# Sequence edits in a nanobody designed against cbb3-type cytochrome c oxidase subunit III

The target was subunit III of cbb3-type cytochrome c oxidase from Rhodobacterales, possibly a single domain of it: MRYALALLLPSLLAAQGLAQDIDSSDPTLISFGEQVYADACRTCHGAEALGGNGPDIQGALPGDVKTAIRGTDQMPPVELSAGAPEAVAAYLMSLNPKVADIRLRLEAAKRN

The starting binder was a nanobody (VHH): QVQLVESGGGVVQPGRSLRLSCAASGFTISLANIGWYRQAPGKQRELVARIRSLDLKTNYADSVKGRFTISRDNSKNTMYLQMNSLKPEDTAVYYCAADVDILLSLFRKHWGQGTQVTVSS

Predicted structure:
């Protein structure tokens, strides 16, 4: 009698793609995020989020976007529909995966 | 407190060179995204050149590629813009800027006061 070996690989891959409650590698989410970024963010953060009057925000995480759109001393509040902040974050993470990875590691260390 | 102080601007003839300096204090320049921006009369401020802190990637405006070079000296906490083959369209106020605290999720941007560069025949 042979049993199918349950591999943990699907769980590990899903965890790697669910940074801060999103699948940051999802092409549909990234494409939607690019569209929202162009409409709501590009004026201040520049083409491809390279910076302008506002900072370079390539690699920003969902938590960073959600905090920033509430408003800061340098940035007015930005109203986005449900799911849009996560989509913007997926787009920003795709623009600089190395920065996003470093930031994810730093955020994980804070929770320890 | 964060400060950025530009120097090196002036009036020059077309084809000449200038080197701008930006002395930074209140933060470590190697941990910040740093860059130069310019604003010509009647135009919006535009990116000229930048260095990203974490991957050291540089970006240049198409209009300055091959002529301008951004650099930094971490030991002096200073960034530079070498501007060669200057043209009248390079006339602008040049600002250094830094995106600080990017690893702390604060994404704050700081600006210098600006230095005038005028290229006239």
């Amino acid at each position: 009698m042979r049993y199918a070996l349950a591999l943990l690989l699907p769980s590990l891959l899903a965890a790697q793609g669910l940074a801060q409650d999103i699948d940051s590698s999802d092409p549909t989410l990234i494409s939607f995020g690019e569209q929202v970024y162009a409409d709501a963010c590009r004026t201040c953060h520049g083409a491809e989020a390279l910076g302008g009057n506002g900072p370079d925000i390539q690699g920003a995480l969902p938590g960073d976007v959600k905090t920033a759109i509430r408003g800061t001393d340098q940035m007015p509040p930005v109203e986005l529909s449900a799911g849009a902040p996560e989509a913007v974050a997926a787009y920003l993470m795709s623009l600089n995966p190395k920065v996003a990875d470093i930031r994810l590691r730093l955020e994980a260390a804070k929770r320890n | 407190q964060v400060q950025l102080v530009e120097s090196g601007g002036g009036v020059v003839q077309p084809g000449r060179s200038l080197r701008l300096s930006c002395a930074a204090s209140g933060f470590t320049i190697s941990l910040a995204n740093i860059g130069w921006y310019r604003q010509a009369p009647g135009k919006q401020r535009e990116l000229v050149a930048r260095i990203r802190s974490l991957d050291l990637k540089t970006n240049y405006a198409d209009s300055v590629k091959g002529r301008f070079t951004i650099s930094r000296d971490n030991s002096k906490n200073t960034m530079y813009l070498q501007m060669n083959s200057l043209k009248p369209e390079d006339t602008a106020v040049y600002y250094c800027a830094a995106d600080v605290d990017i690893l702390l999720s604060l994404f704050r941007k700081h600006w210098g006061q600006g230095t005038q560069v005028t290229v006239s025949s």

The site combined target loops around L50–Q58, D73–Q74 and N96 with helical surfaces around D64–A68 and K98–K110. The nanobody met it through CDR2, CDR3 and nearby framework residues. Numbering is sequential along each chain and follows no antibody scheme. All structures and binding effects described here were computed, not measured.

## Trial 1: R52T, D55V and K109E

In the starting binder, R52 hydrogen-bonded to target Q58, and D55 grazed target N96 and K98. Binder K109 lay against target G54 and P55, with its backbone bonded to target Q74. Together, R52T, D55V and K109E were expected to hurt binding greatly and were set aside. No reliable complex was predicted. Reversing the charge at position 109 near acidic target loops may have contributed, but its effect was not isolated.

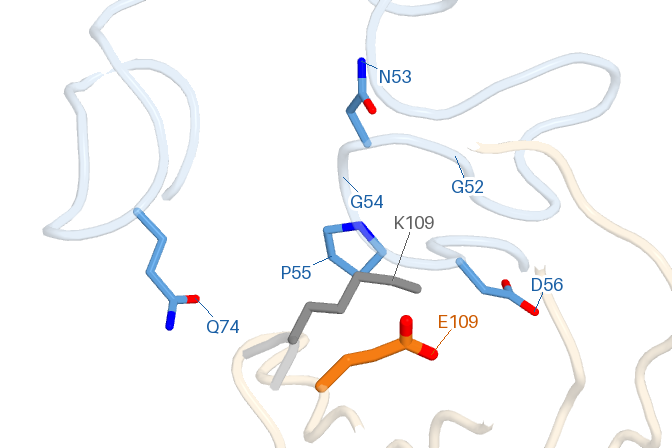
K109E beside target G52–D56 and Q74, with the old side chain gray, the new one orange and target residues blue. Dashes in these pictures mark polar contacts in a single prediction; the description keeps to bonds found in a majority of the models.

## Trial 2: R50F, R52D and R108Y

These edits replaced three binder arginines. R50 formed a salt bridge with target D56 and touched target L50, R52 bonded to target Q58, and R108 paired with target D73 while touching target Q74. The combination was expected to hurt severely, so the start was retained. The binder could not be placed with confidence, plausibly because it had lost positive charge facing two target aspartates.

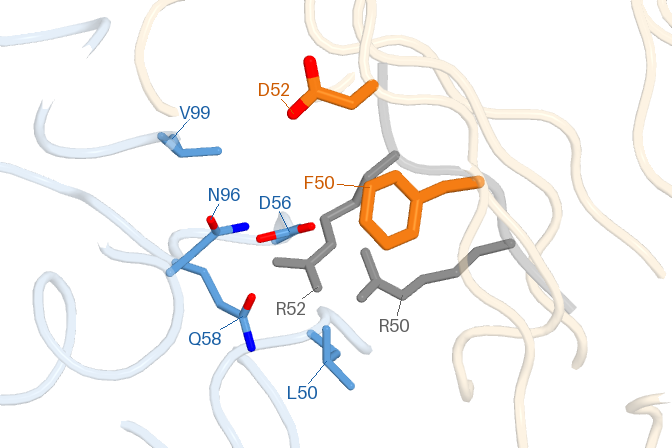
R52D and R50F with target L50, D56 and Q58.

## Trial 3: F107E

F107E put an acid in place of a CDR3 ring that rested on target I57, A60, D64 and R103. It was expected to hurt and was not kept. The glutamate touched target P55 and formed a salt bridge with target R103, which lost its hydrogen bond to binder S105. The new charge pair apparently did not repay the loss of aromatic packing on this partly nonpolar patch.

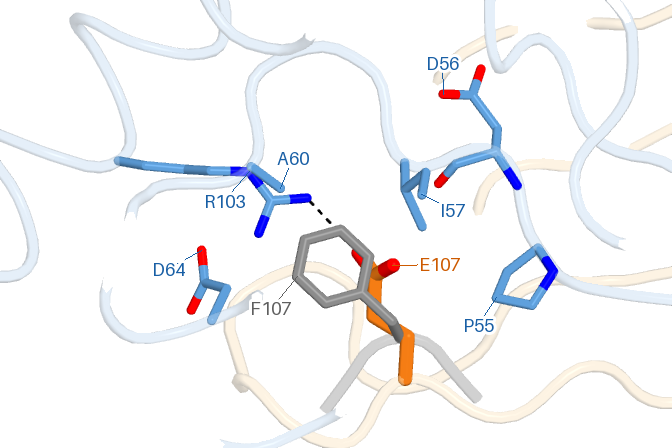
F107E among target P55, I57, A60, D64 and R103.

## Trial 4: L104S and F107Y

L104S shortened a binder residue that only brushed target K110, and F107Y added a hydroxyl to the ring lying against target I57, A60, D64 and R103. The pair was expected to help, and this variant became the best design so far.

Binder Y107 packed against target P55, I57 and R103, and both Y107 and the S104 backbone hydrogen-bonded to that arginine, while binder S105 lost its bond to it. Binder D55 also engaged target N96, K98 and V99. Adding a polar group while preserving the ring may have suited this mixed surface, although either edit could have supplied the gain.

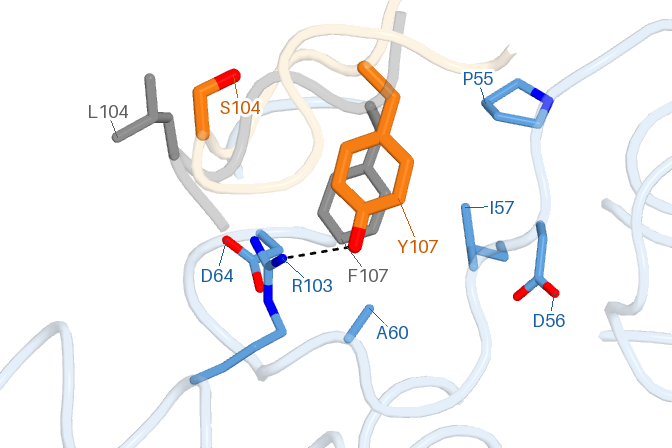
F107Y and L104S with target P55, I57, D64 and R103.

## Trial 5: R52L

In the best design so far, binder R52 lay against target D56 and Q58, forming a salt bridge with the first and a hydrogen bond with the second. R52L was expected to hurt badly and was dropped. No dependable binding mode emerged. Leucine can make neither interaction, and probably left these polar target groups without a suitable partner.

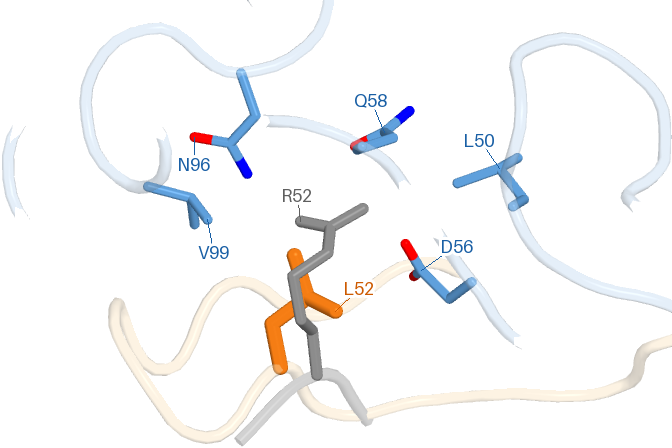
R52L near target D56 and Q58.

## Trial 6: D99Y

Binder D99, in CDR3, sat against target P55 and hydrogen-bonded to the backbone of target D56. Replacing it with tyrosine was expected to hurt greatly, leaving the best design so far unchanged. The prediction gave no trustworthy complex, suggesting that a large ring did not fit so close to the target's main chain.

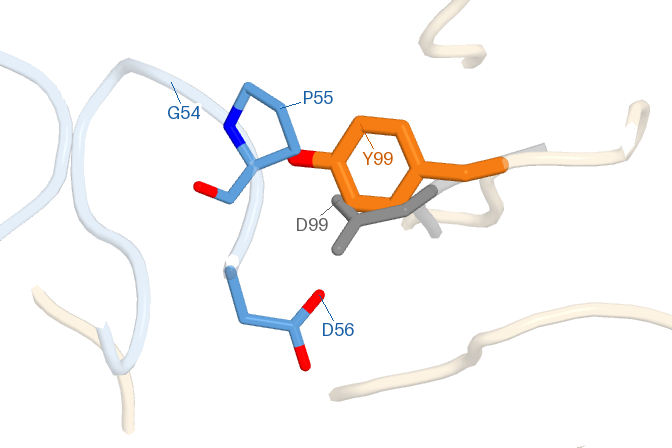
D99Y beside target G54, P55 and D56.

## Trial 7: D99N

D99N removed the charge but kept the size of the residue contacting target P55 and the D56 backbone. This edit was expected to hurt and was not adopted. Asparagine preserved the backbone bond but lost the proline contact. Binder R52 also lost its salt bridge and D55 its bond to target N96, despite new contacts from binder N33, Y37 and L47. The carboxylate itself therefore seemed to matter, beyond its compact shape.

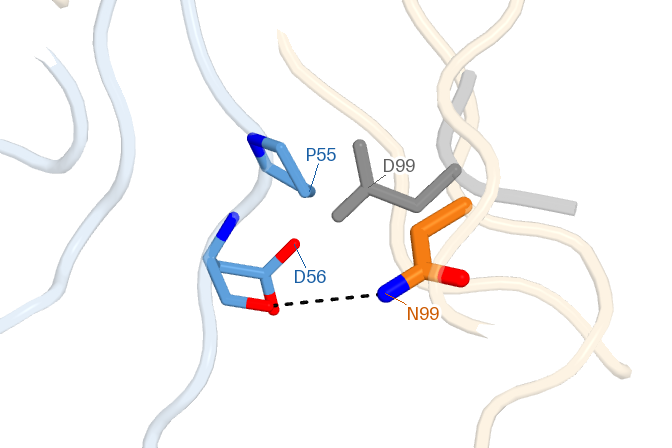
D99N with target P55 and D56.

## Trial 8: R52N, D55H and K109L

Before these edits, binder R52 engaged target D56 and Q58, while D55 bonded to target N96 and touched target K98 and V99. Binder K109 lay along target G54 and P55, with hydrogen bonds to the target's G52 and G54 backbones and to its Q74. The three substitutions were expected to hurt severely and were discarded. With no reliable complex to inspect, this trial alone could not assign the loss to any one of them.

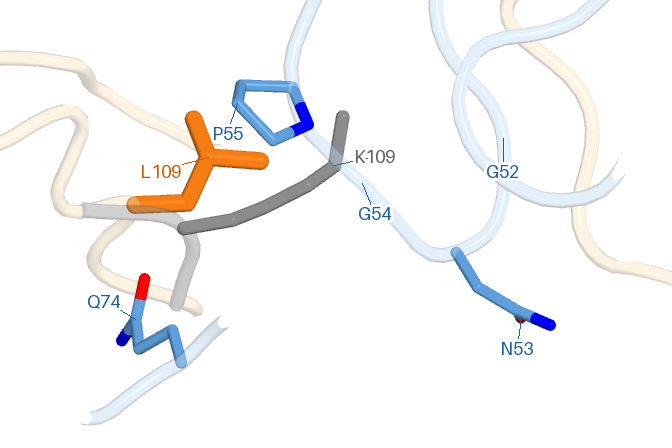
K109L beside target G52–P55 and Q74.

## Trial 9: L106F, Y107F and R108P

Three consecutive binder residues changed: L106, which touched target T67; Y107, which contacted target P55, I57 and R103; and R108, which paired with target D73. The set was expected to hurt greatly and was not carried forward. The binder's placement became uncertain. Proline removed a positive charge and may also have distorted CDR3, though the other edits could have contributed.

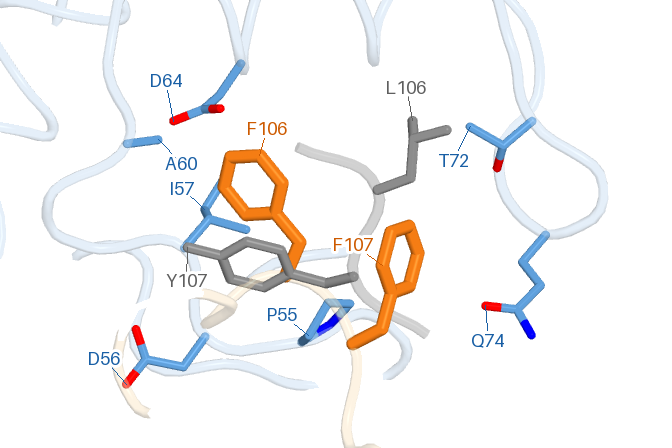
Y107F and L106F with target P55, I57, D64 and Q74.

## Trial 10: Y107F and K109Q

Y107F removed the hydroxyl from a residue bonded to target R103, and K109Q neutralized the lysine bonded to the backbones of target G52 and G54. Expected to hurt badly, the pair was rejected. No convincing complex was obtained. Phenylalanine had been compatible with the starting interface, so suspicion fell more on K109Q, whose amide may substitute poorly for an ammonium group among backbone carbonyls.

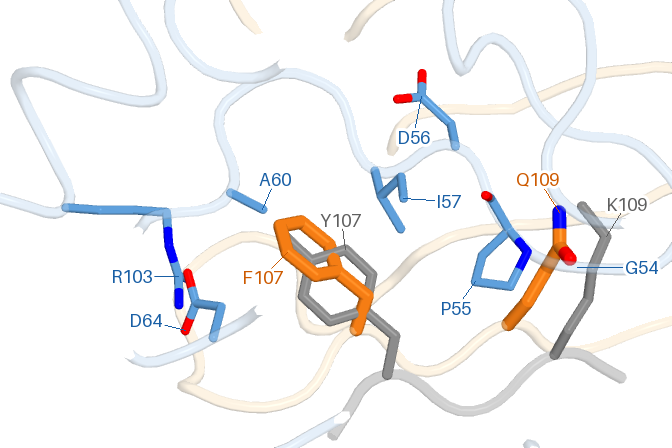
Y107F and K109Q with target G54, P55, I57 and R103.

## Trial 11: R108H

R108H altered only the binder's salt-bridge partner for target D73. It was expected to hurt greatly, and arginine stayed. Histidine touched target Q74 but made no salt bridge, and neighboring binder K109 lost its bonds to target G52 and G54. A shorter, mostly neutral side chain probably could not anchor this end of CDR3.

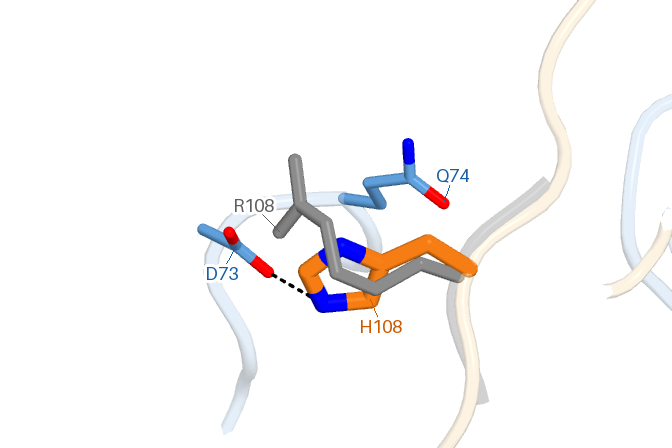
R108H next to target D73 and Q74.

## Trial 12: R52N

R52N, now made alone, shortened the binder residue that formed a salt bridge with target D56 and a hydrogen bond with target Q58. The edit was expected to help and joined L104S and F107Y in the best design so far.

Binder N52 hydrogen-bonded to target D56, and binder R50 took over the bond to target Q58. Framework residues Y37 and L47 gained contacts with target G51 and L50, respectively, while binder S105 lost contact with target T67. A compact amide may have allowed closer seating while preserving the polarity that leucine lacked. The loss in trial 8 thus probably involved D55H, K109L or both.

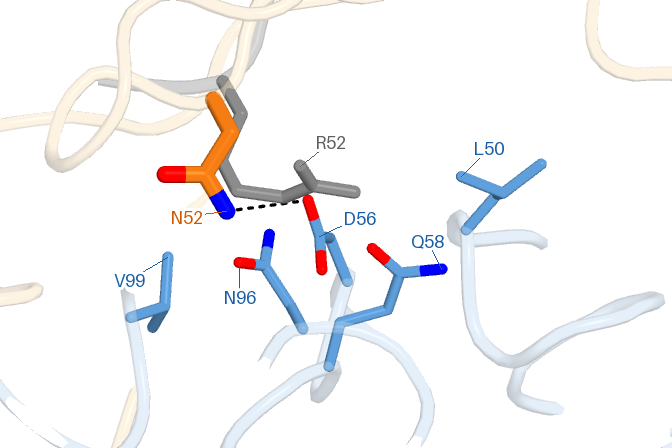
R52N with target L50, D56 and Q58.

## Trial 13: S105Y

Binder S105 hydrogen-bonded to target D64. Enlarging it to tyrosine was expected to leave binding about the same, and the edit was not retained. The ring leaned on target R103, which lost hydrogen bonds to binder I102 and Y107, and binder K109 lost contact with target P55. The new packing may have roughly offset these losses.

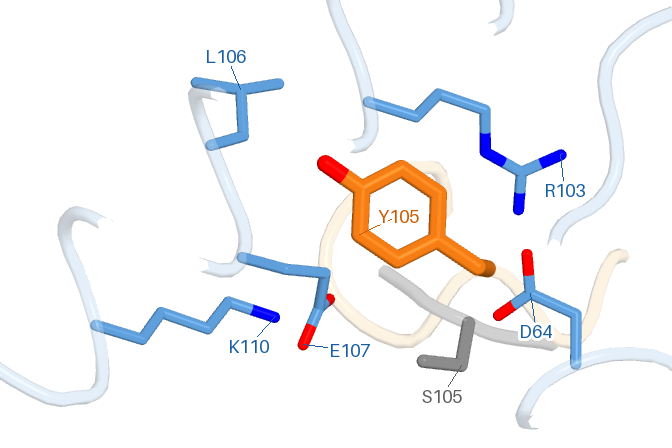
S105Y near target D64, R103 and E107.

## Trial 14: D99H

D99H placed an imidazole where the binder's aspartate met target P55 and the D56 backbone. The change was expected to hurt severely and was dropped. Histidine still touched the proline and bonded to target D56, but no longer to its backbone, and binder N52 lost its own bond to that residue. The larger ring likely disturbed the polar network there.

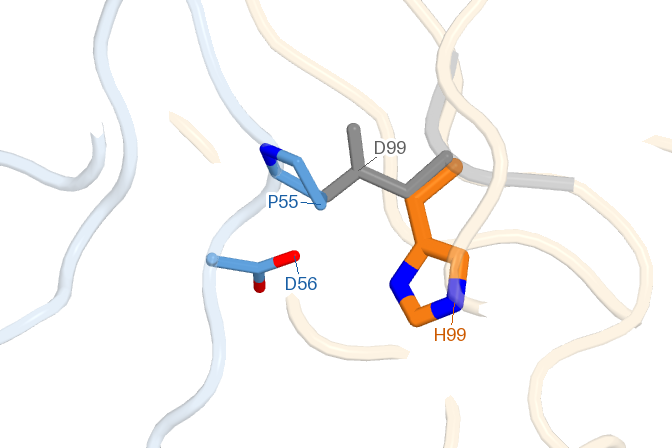
D99H beside target P55 and D56.

## Trial 15: R50G, D55P and I102V

Binder R50 bridged to target D56 and bonded to target Q58, D55 contacted target N96, K98 and V99, and the binder's I102 backbone bonded to target R103. Editing all three was expected to hurt greatly, so none was kept. Valine preserved the backbone bond, but glycine made no stable contact and proline touched only target K98. The two CDR2 edits were therefore the likelier causes, although neither was tested alone.

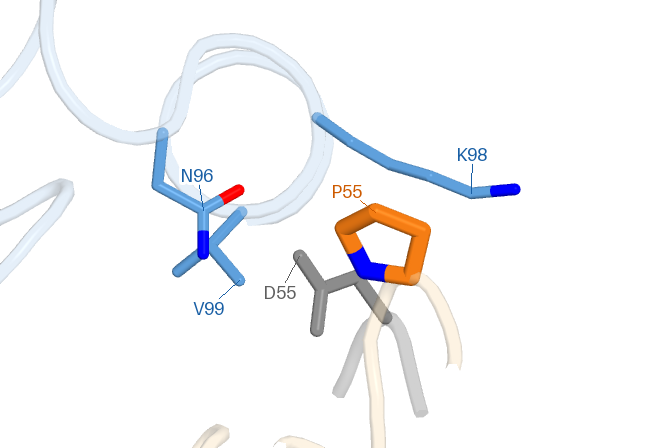
D55P with target N96, K98 and V99.

## Trial 16: K57S, L103R and S105G

Binder K57 had no persistent target contact, L103 skimmed target L106 and K110, and S105 bonded to target D64. Together, K57S, L103R and S105G were expected to help, and all entered the best design so far.

The new residues made only glancing contacts: binder S57 with target N96, binder R103 with target T67, and binder G105 with target D64 and R103. Binder N33 gained a bond to the target D56 backbone, while binder I102 lost its bond to target R103. These contacts did not clearly explain the gain.

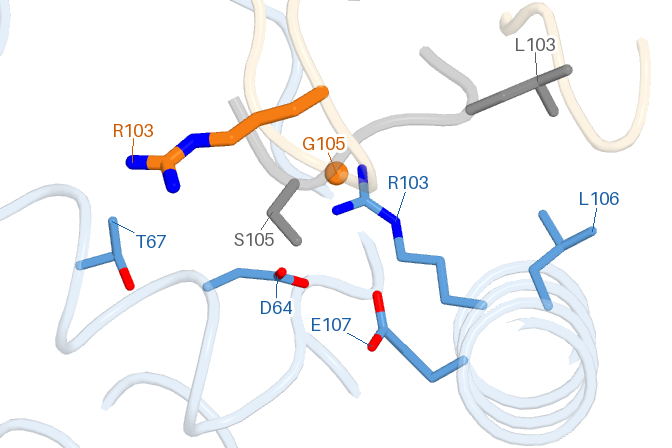
S105G and L103R with target D64, T67, R103 and L106.

## Trial 17: N59V and D99Y

N59V changed a CDR2 residue resting on target L50, and D99Y replaced the aspartate at target P55 and the D56 backbone. The pair was expected to hurt badly and was set aside. No binding mode could be assigned reliably. D99Y alone had behaved similarly in trial 6 and was probably sufficient, leaving the effect of N59V unknown.

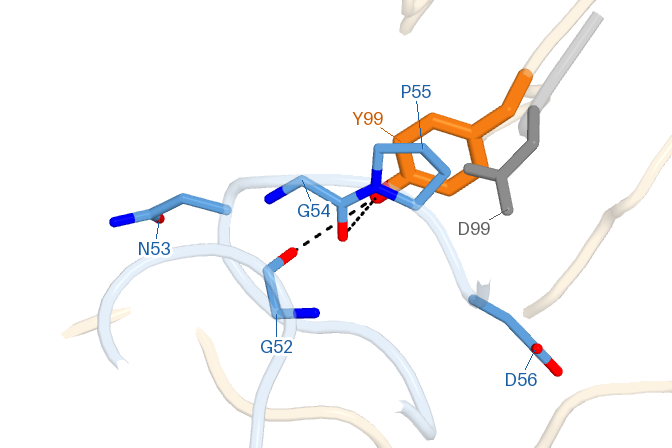
D99Y along target G52–D56.

## Trial 18: N33R, R50I and Y107L

Binder N33, in CDR1, touched target D56 and bonded to its backbone, R50 engaged target D56 and Q58, and Y107 rested on target P55. Their joint replacement was expected to hurt greatly and was not adopted.

Binder R33 formed a salt bridge with target D56 and bonded to the target backbone at D56 and Q58. Binder I50 packed against target L50 and D56, L107 kept the proline contact, and N52 lost its bond to target D56. The relocated positive charge may not have compensated for a nonpolar group against that aspartate, but the edits were not separated.

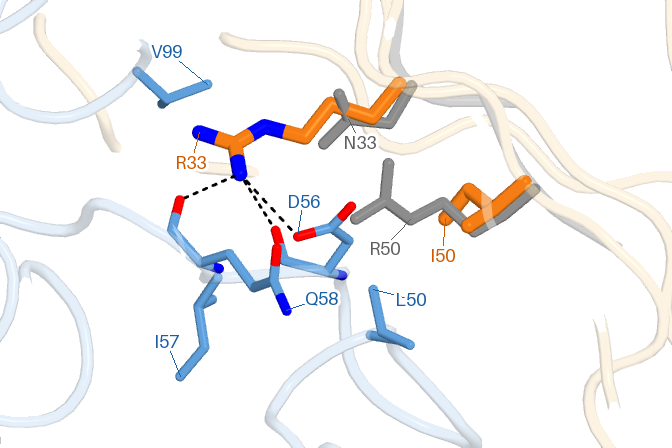
N33R and R50I with target L50, D56 and Q58.

## Trial 19: D99H

D99H was applied to the design from trial 16, where binder D99 still contacted target P55 and the D56 backbone. It was again expected to hurt severely, and aspartate was retained. Histidine kept both contacts and also packed against target D56, but binder N33 lost its hold on that residue. As in trial 14, the ring appeared to displace a neighboring polar partner.

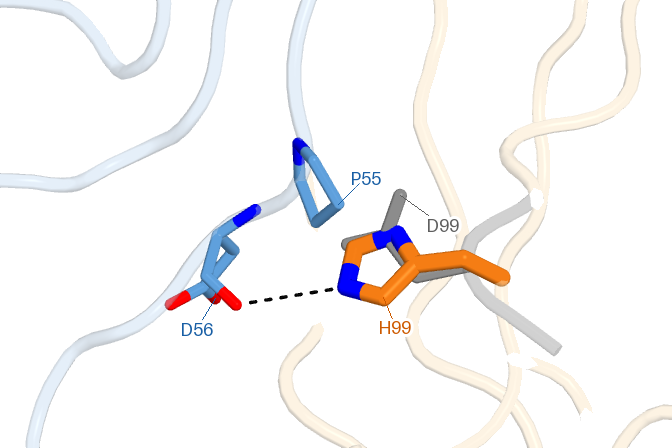
D99H with target P55 and D56.

## The overall best design

The design from trial 16 ranked highest and was predicted to bind far better than the start. It carried R52N, K57S, L103R, L104S, S105G and F107Y.

Final sequence: QVQLVESGGGVVQPGRSLRLSCAASGFTISLANIGWYRQAPGKQRELVARINSLDLSTNYADSVKGRFTISRDNSKNTMYLQMNSLKPEDTAVYYCAADVDIRSGLYRKHWGQGTQVTVSS

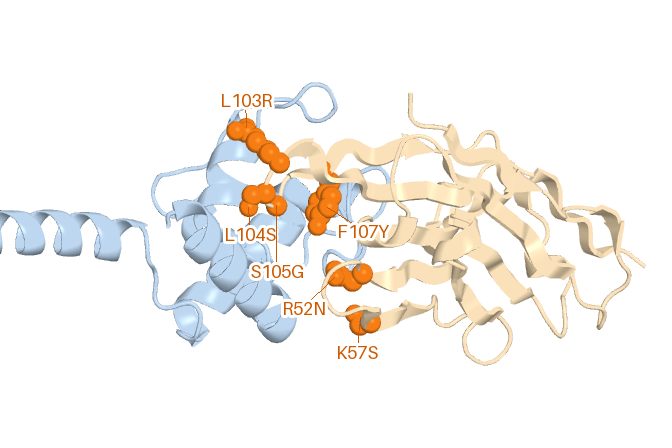
The final complex, with the target pale blue, the binder pale orange and side chains differing from the start as orange spheres.

## What the predictions favored

The modelled interface centered on target D56, surrounded by binder N33, R50, N52 and D99. The predictions favored aspartate at binder position 99, a small polar amide at 52, and arginine at 108 to reach target D73. They also supported keeping binder R50 opposite target D56, K109 against the target's G52–G54 backbone and D55 beside target N96, although that evidence came from combined edits. Framework residues Y37, R45, L47 and W111 lined target L50–N53 but were never varied.

At binder position 107, an aromatic ring was preferred, with tyrosine favored in combination with S104. Binder positions 103–105 were comparatively tolerant. The changes to avoid were rings or loss of charge at 99, a hydrophobic side chain at 52, an acid at 107, and removal of the positive charge at 108 and probably at 50 and 109.